A nanobody against a bacterial Mth938-like domain-containing protein

The surface this nanobody covers is built mostly from loops of the target, an Mth938-like domain-containing protein from Bacteria. It mixes positively charged arginines with greasy and aromatic patches. The binding effects described here, like the structures, come from computation; nobody has measured them.

Target sequence: MDEVRVGNYRFGEVEVDGRPFRRDLKIVRGRVREGWWRDRGHAVGEADLVDVIEARPAVLVLGTGASGLMRPDPGLEEALAAREIRLEALPSARAVERFNELCREMGAERVALAIHLTC
Starting binder sequence: QVQLVESGGGLVQPGGRLRLSCAASGFTFSKAKLQWYRQSPGTERELVAAIADDADFQDYGDSVKGRFTISRDNAKTTVYLEMNSLKPEDTATYYCSADYPYDQYWGRGTQVTVSS

Predicted structure:
Amino acid sequence: MDEVRVGNYRFGEVEVDGRPFRRDLKIVRGRVREGWWRDRGHAVGEADLVDVIEARPAVLVLGTGASGLMRPDPGLEEALAAREIRLEALPSARAVERFNELCREMGAERVALAIHLTC
Amino acid sequence: QVQLVESGGGLVQPGGRLRLSCAASGFTFSKAKLQWYRQSPGTERELVAAIADDADFQDYGDSVKGRFTISRDNAKTTVYLEMNSLKPEDTATYYCSADYPYDQYWGRGTQVTVSS
């Protein structure tokens, strides 16, 4: 059984299981979904996370960009909490580390990642 | 038909300045995320600067922070890279890129050479 591993984050790039990705992505139930597009590049709302919400993870780790500039919409954390999803929003390098920690603790099926790689 | 055309490259001495331009057409420019990448022979392509659809949101690779500035002009459908305090290590082909729903578009690049 191979757990998904995320690493080697740098401005505009992240590796998942040794494969480099240069577009924003999500990991949902251990599966990579490349090409995470948001209507506003600097923000994230419920509409940007429908697949995450439907998968019902215990935790969503949100990578907010290299300098942490992406902002969760007001009320997003509360909306996720109402669905029993804990939001952890962190600058993307820290989000990578945190995602791996949580996957070790509770298994990849219970943790989602949504990561913004740039600004 | 999508086009991204870079210009403004050239030969410059260390400490010099250059301004790159990338004229875009064929997509909704105001909705795109714009980036500048660079690549030297024998290396991987490196993200240098990125600017969101909201121009107030921008970020830079560590090696260029404080020296390079990305900007966009939606009326002219053009993205810029202002390069100051140029170093020999900045020598590369510079590529304009646009990330747009479902697609990423690339220019052909413009050469920047920093040499005495």
């Amino acid at each position: 059984m191979d757990e998904v591993r995320v690493g080697n984050y740098r401005f505009g790039e992240v590796e998942v299981d040794g494969r480099p990705f240069r577009r924003d992505l999500k990991i949902v139930r251990g599966r990579v979904r490349e090409g995470w597009w948001r209507d506003r590049g600097h923000a994230v709302g419920e509409a940007d996370l429908v697949d995450v919400i439907e998968a019902r993870p215990a935790v969503l780790v949100l990578g907010t960009g290299a300098s942490g500039l992406m902002r969760p919409d007001p009320g997003l954390e509360e909306a996720l909490a109402a669905r029993e999803i804990r939001l952890e929003a962190l600058p993307s390098a820290r989000a990578v580390e945190r995602f791996n920690e949580l996957c070790r603790e509770m298994g990849a099926e219970r943790v989602a990642l949504a990561i913004h790689l740039t600004c | 038909q999508v086009q991204l055309v870079e210009s403004g490259g050239g030969l410059v001495q260390p400490g010099g300045r250059l301004r790159l331009s990338c004229a875009a057409s064929g997509f909704t420019f105001s909705k795109a995320k714009l980036q500048w990448y660079r690549q030297s022979p024998g290396t991987e392509r490196e993200l240098v600067a990125a600017i969101a659809d909201d121009a107030d949101f921008q970020d830079y690779g560590d090696s260029v922070k404080g020296r390079f500035t990305i900007s966009r002009d939606n009326a002219k459908t053009t993205v810029y890279l202002e390069m100051n305090s140029l170093k020999p290590e900045d020598t590369a082909t510079y590529y304009c890129s646009a990330d747009y729903p479902y697609d990423q578009y690339w220019g052909r690049g413009t050469q920047v050479t920093v040499s005495s």

Residues are numbered sequentially along each chain as shown, not by an antibody scheme. In the starting model, the binder's CDR2 does much of the covering: Ala50 and Asp59 meet target Phe11, while Asp54 and Phe57 rest on target His42. CDR3 reaches target Arg23 and Trp37, and framework Glu44 pairs with target Arg10. Each mutant below is compared with the current lead, which at first is the starting design.

1. Q: Binder Asp99, in CDR3, forms a salt bridge with target Arg23. I would like to ask, if you don't mind, whether swapping aspartate 99 to tyrosine is bad news for binding.
A: Yes, it's bad news: predicted binding is far weaker, and the current lead stays. The model can't place Tyr99 reliably, so its contacts are unknown. A likely reason is that tyrosine lacks the negative charge that answers the arginine.

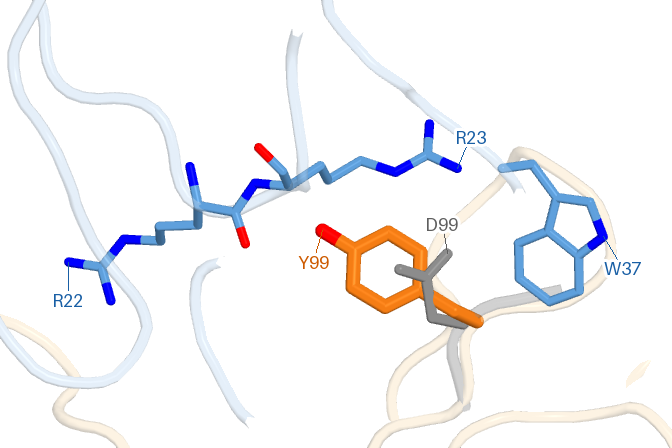
Aspartate 99 to tyrosine, laid onto the earlier design's pose, with the old side chain gray, the new one orange, and target Arg22, Arg23 and Trp37 blue. Only one of the repeated predictions is pictured each time, with dashes for its possible hydrogen bonds; the text counts only contacts that most of the models share.

2. Q: Binder Asp59, in CDR2, packs against target Phe11 and Cys119 and hydrogen-bonds to Ser67. Does swapping aspartate 59 to isoleucine hurt the binder's binding?
A: Yes, by a wide margin in the prediction, so the swap is dropped. No trustworthy position emerges for Ile59. Its side chain is greasy and cannot hydrogen-bond, which probably leaves Ser67 unsatisfied.

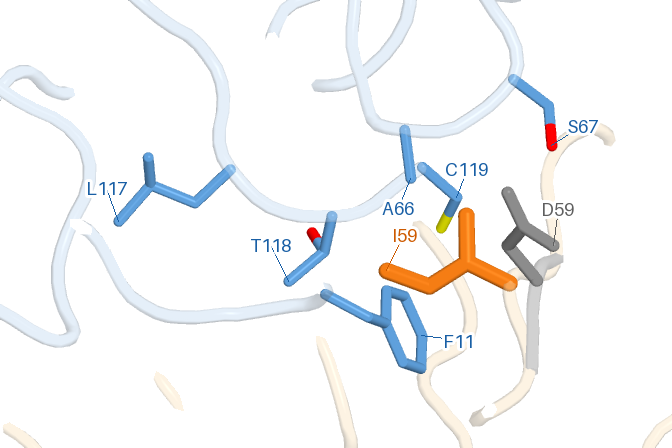
Aspartate 59 to isoleucine, laid onto the earlier design's pose, with target Phe11, Ala66, Ser67, Leu117, Thr118 and Cys119.

3. Q: Binder Phe57, in CDR2, packs against target His42 and Leu69. Should I expect swapping phenylalanine 57 to isoleucine to leave binding intact, or change it?
A: Change it, for the better, according to the prediction. Isoleucine 57 is carried forward in the new current lead. It keeps both contacts and adds packing against target Cys119, so the smaller greasy side chain seems to suit this patch.

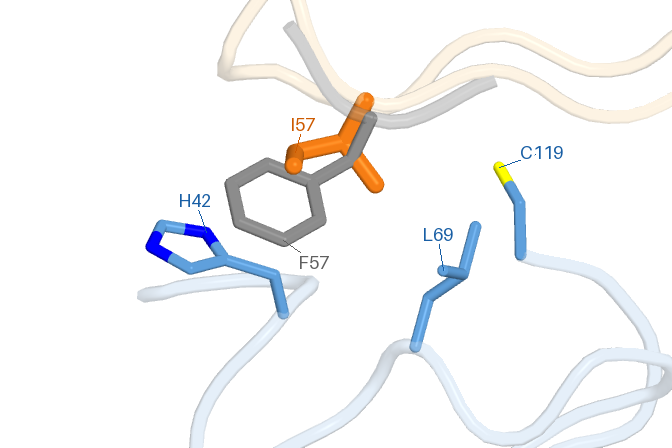
Phenylalanine 57 to isoleucine, with target His42, Leu69 and Cys119.

4. Q: Asp59 is back, with its packing on target Phe11 and Cys119 and its hydrogen bond to Ser67. Is the aspartate 59 to leucine mutant predicted to strengthen or weaken binding?
A: Predicted to weaken it, and severely; the current lead is unchanged. Again the new side chain has no dependable placement. Leucine, like isoleucine, offers neither charge nor hydrogen bonding, which may be the problem.

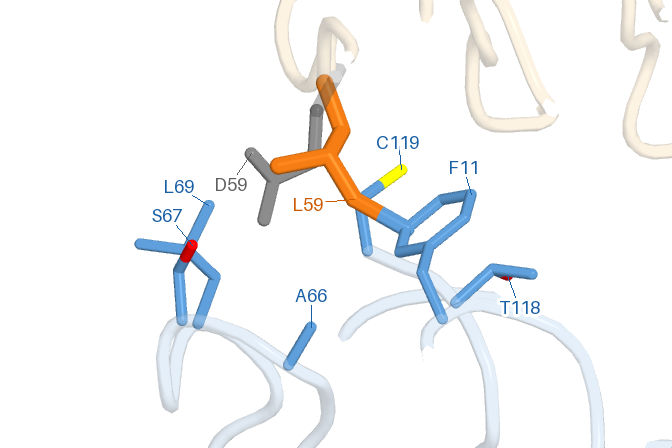
Aspartate 59 to leucine, laid onto the earlier design's pose, with target Phe11, Ala66, Ser67, Leu69, Thr118 and Cys119.

5. Q: The side chain of binder Asp53, in CDR2, hydrogen-bonds to the backbone of target Gly41. Is it true, as my colleague thinks, that the aspartate 53 to serine mutant binds more poorly than the current lead? I would value your opinion.
A: Your colleague is right, as far as the prediction goes: binding is weaker, and Asp53 stays. Ser53 makes no lasting contact with the target, and neighboring Asp54 loses its packing on His42. Serine is smaller and uncharged, which may explain the lost hydrogen bond.

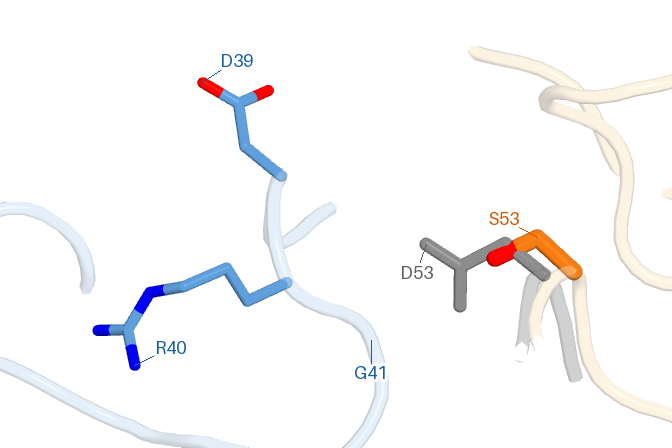
Aspartate 53 to serine, with target Asp39, Arg40 and Gly41.

6. Q: Ile57 in the current lead packs against target His42, Leu69 and Cys119. Would swapping isoleucine 57 to alanine be bad news, if you don't mind my asking?
A: Yes, very bad news: the computed binding drops sharply, and Ile57 stays. Ala57 touches only His42. Asp54 gains a hydrogen bond to His42, but that does not rescue the mutant. Alanine is probably too small to cover the greasy patch.

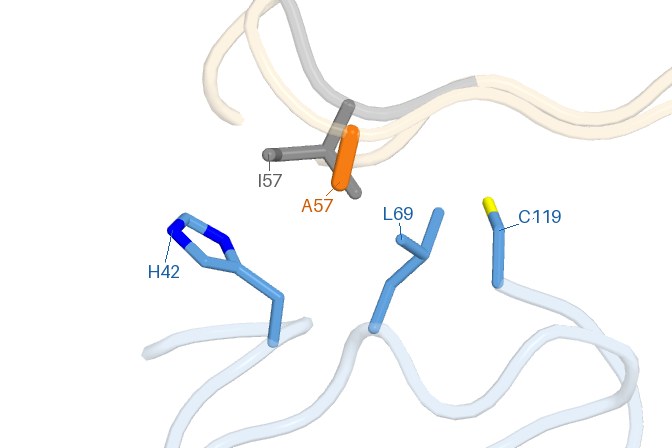
Isoleucine 57 to alanine, with target His42, Leu69 and Cys119.

7. Q: Binder Ile51, in CDR2, makes only marginal contact with target Cys119. Does swapping isoleucine 51 to tryptophan hurt binding?
A: Yes, predicted binding is weaker, and the swap is not kept. Trp51 has the same marginal contact, but its neighbors suffer: Ala50 loses Thr118, Asp54 loses His42 and Ile57 loses Cys119. Tryptophan's bulk may be disturbing the loop.

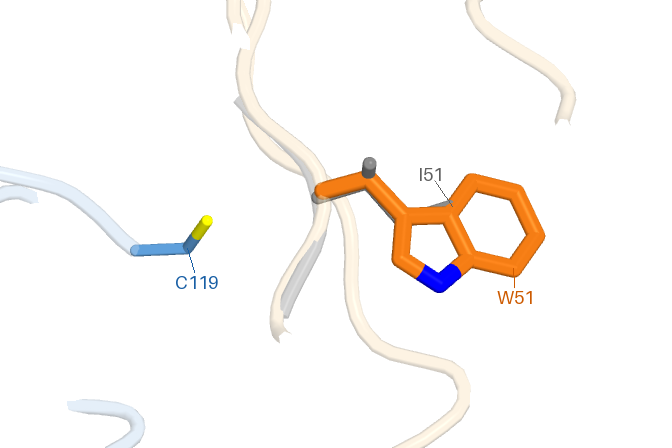
Isoleucine 51 to tryptophan, with target Cys119.

8. Q: Binder Lys33, in CDR1, forms a salt bridge with target Asp24 but lies near the like-charged Arg38. Tyr102, in CDR3, grazes target Arg23. Should I expect lysine 33 to glutamate together with tyrosine 102 to glutamate to leave binding intact, or change it?
A: Change it, for the better, the model predicts, and both swaps join the current lead. Glu33 hydrogen-bonds to target Thr118, Glu102 still only grazes Arg23, and Ala50 loses its packing on Thr118. Relief from the repulsion at Arg38 may help, but the two swaps were not tested apart.

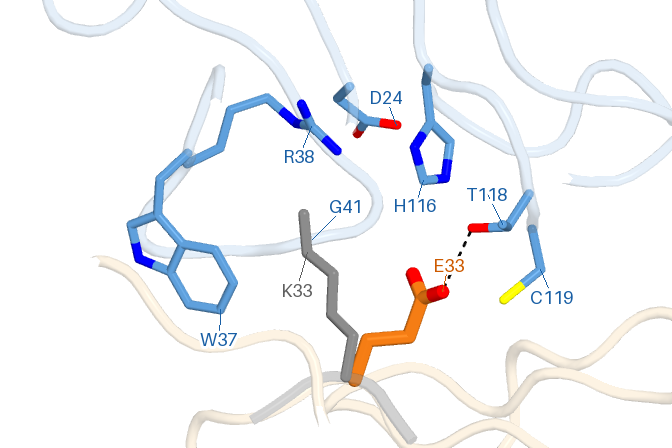
Lysine 33 to glutamate, with target Asp24, Trp37, Arg38, Gly41, His116, Thr118 and Cys119.

9. Q: Binder Asp54 packs against target His42, and Asp103, in CDR3, has slight contact with target Arg23. Is the mutant with aspartate 54 to glutamate and aspartate 103 to serine predicted to strengthen or weaken binding?
A: Neither; predicted binding stays about the same, and the current lead stands without these swaps. Glu54 keeps the packing and adds a hydrogen bond to His42, while Ser103 has the same slight contact. Ile57 loses Cys119, which may offset the gain.

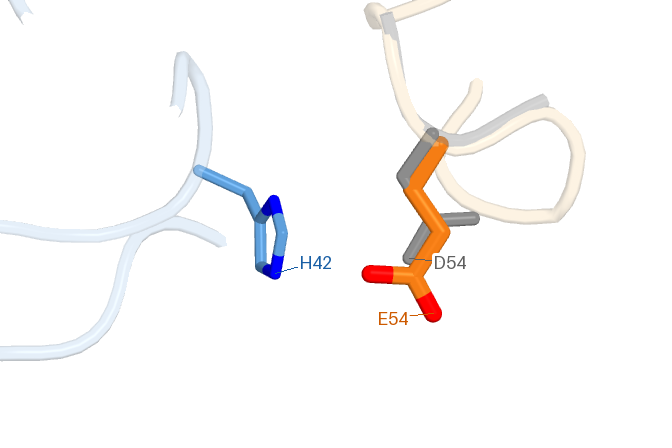
Aspartate 54 to glutamate, with target His42.

10. Q: In the current lead, Asp59 packs against target Phe11 and Cys119 and hydrogen-bonds to both the side chain and backbone of Ser67. My colleague thinks the aspartate 59 to threonine mutant binds more poorly. Is that so?
A: Your colleague is right, and the predicted loss is large, so Asp59 remains. Thr59 keeps Phe11 and one hydrogen bond to Ser67, but loses Cys119 and the bond to Ser67's backbone. Elsewhere, Glu33 and Ala50 gain contacts, while Tyr37 and Leu47 lose some. Threonine is polar but uncharged, so polarity alone seems insufficient here.

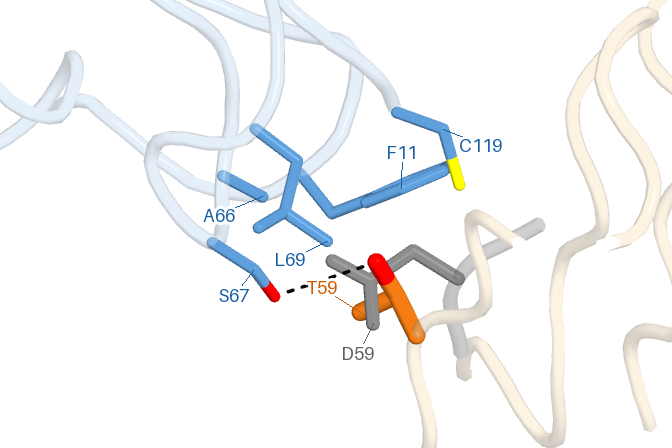
Aspartate 59 to threonine, with target Phe11, Ala66, Ser67, Leu69 and Cys119.

11. Q: Ile57 packs against target His42, Leu69 and Cys119. May I ask whether isoleucine 57 to leucine is bad news?
A: Yes, it's bad news: binding is predicted to be weaker, and Ile57 stays. Leu57 keeps only His42. Leucine is just as greasy and about as large, so the side chain's shape probably matters.

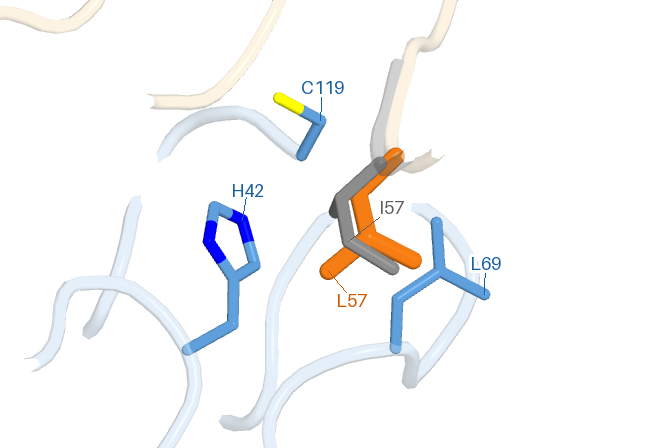
Isoleucine 57 to leucine, with target His42, Leu69 and Cys119.

12. Q: Asp54 packs against target His42, and Gln104, in CDR3, packs against target Arg23. Does combining aspartate 54 to asparagine with glutamine 104 to alanine hurt binding?
A: Yes, the predicted loss is large, and neither swap is kept. The model settles on no reliable placement for either new residue. Asparagine removes a negative charge and alanine shortens a side chain; either could contribute, and the pair can't be separated.

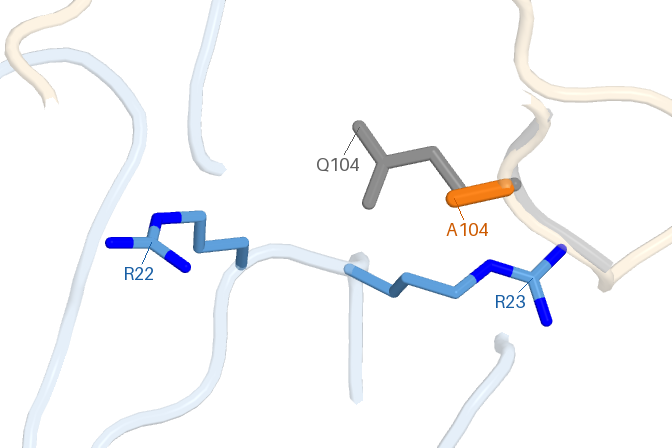
Glutamine 104 to alanine, laid onto the earlier design's pose, with target Arg22 and Arg23.

13. Q: Ile51 has slight contact with target Cys119, as Asp103 does with Arg23. Should I expect isoleucine 51 to phenylalanine plus aspartate 103 to leucine to leave binding intact, or change it?
A: Change it, much for the worse in the prediction; the current lead stays. Both new residues have the same slight contacts. Asp54 gains a hydrogen bond to the backbone of Gly41, but Asp53 loses its own there, and Ile57 loses Cys119. A bulky aromatic at 51 may again disturb the loop, though Leu103 could share the blame.

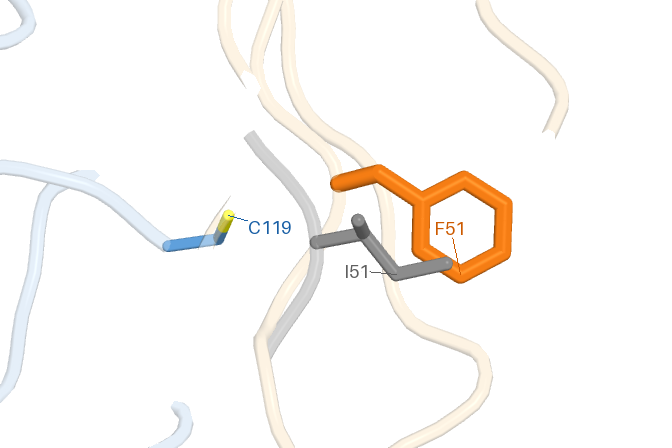
Isoleucine 51 to phenylalanine, with target Cys119.

14. Q: Glu33 hydrogen-bonds to target Thr118. Pro101, in CDR3, packs against target Trp37, and its backbone hydrogen-bonds to Arg23. Is the mutant with glutamate 33 to aspartate and proline 101 to isoleucine predicted to strengthen or weaken binding?
A: Predicted to weaken it greatly, so both swaps are dropped. Neither new side chain can be placed with confidence. Aspartate keeps the charge but is shorter, so it may not reach Thr118; how much isoleucine matters is unknown.

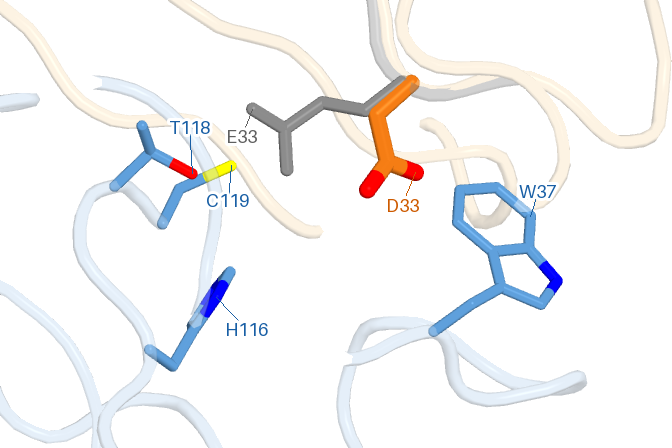
Glutamate 33 to aspartate, laid onto the earlier design's pose, with target Trp37, His116, Thr118 and Cys119.

15. Q: Pro101 packs against target Trp37, with its backbone hydrogen-bonded to Arg23. Is it true, as my colleague thinks, that the proline 101 to valine mutant binds more poorly than the current lead?
A: No, it is predicted to bind more strongly, and valine 101 is carried forward. Val101 keeps both contacts. Tyr100 now packs against Trp37, and the backbone hydrogen bond it made to Arg23 gives way to one from Glu102. The added aromatic packing is a plausible reason for the gain.

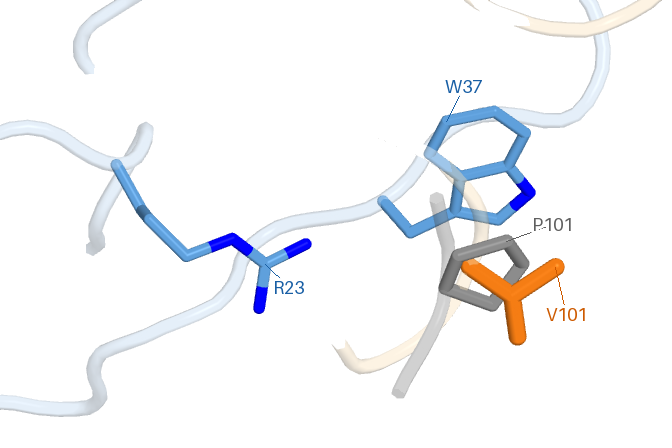
Proline 101 to valine, with target Arg23 and Trp37.

16. Q: Binder Ala52, in CDR2, comes only marginally near target Cys119. Would alanine 52 to valine be bad news for binding?
A: Neither good nor bad: predicted binding is about the same, and Ala52 stays. The larger Val52 packs against Gly41 and Cys119, but Ala50 loses Cys119 and Asp59 loses its hydrogen bond to the backbone of Ser67. Gains and losses may cancel.

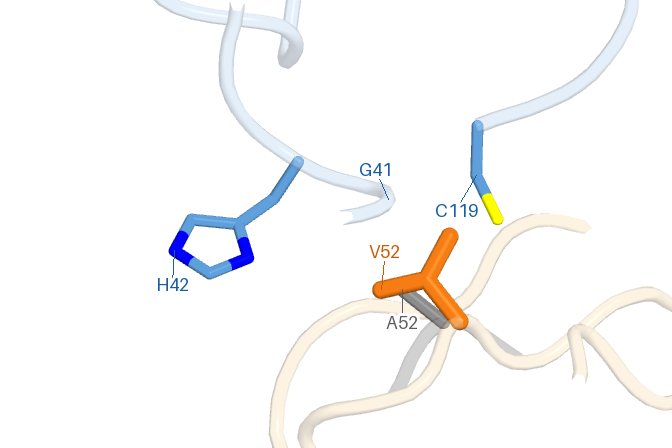
Alanine 52 to valine, with target Gly41, His42 and Cys119.

17. Q: With valine 101 now in place, Ile57 still packs against target His42, Leu69 and Cys119. Does isoleucine 57 to leucine hurt binding in this setting?
A: Yes, predicted binding is weaker, and the swap is not kept. Leu57 again holds only His42, and Ala50 loses Cys119. The preference for isoleucine's shape seems to persist in this new background.

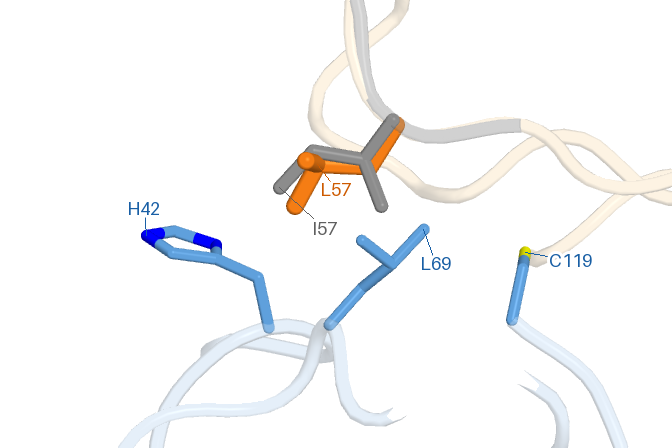
Isoleucine 57 to leucine, with target His42, Leu69 and Cys119.

The overall best is therefore the lead that gained valine 101. It carries isoleucine 57, glutamate 33, glutamate 102 and valine 101, and its predicted binding is far stronger than the starting design's.

Final binder sequence: QVQLVESGGGLVQPGGRLRLSCAASGFTFSKAELQWYRQSPGTERELVAAIADDADIQDYGDSVKGRFTISRDNAKTTVYLEMNSLKPEDTATYYCSADYVEDQYWGRGTQVTVSS

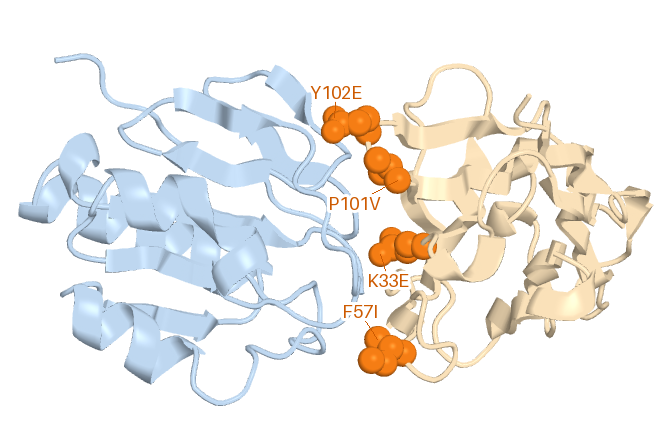
The whole final complex, with the target pale blue, the binder pale orange, and the side chains that differ from the start shown as orange spheres.

What does this target want from a binder? The predictions favor aspartate at 59, facing Phe11, Ser67 and Cys119: isoleucine, leucine and threonine all fare far worse. They favor isoleucine at 57, over His42, Leu69 and Cys119, ahead of phenylalanine, leucine and especially alanine. Aspartate at 53 is preferred to serine for holding Gly41, and aspartate at 99 to tyrosine for pairing with Arg23. Valine at 101 looks better than proline beside Trp37.

Other lessons are less certain. Glutamate at 33 comes with a gain, but only alongside glutamate 102. An acidic residue at 54 seems safe, since glutamate is tolerated there in a paired mutant, while asparagine appears only in a poor pair. Position 52 accepts valine without benefit. What to avoid, on these predictions, is removing the charge at 59 or 99, shrinking or reshaping the side chain at 57, and probably putting a large aromatic at 51.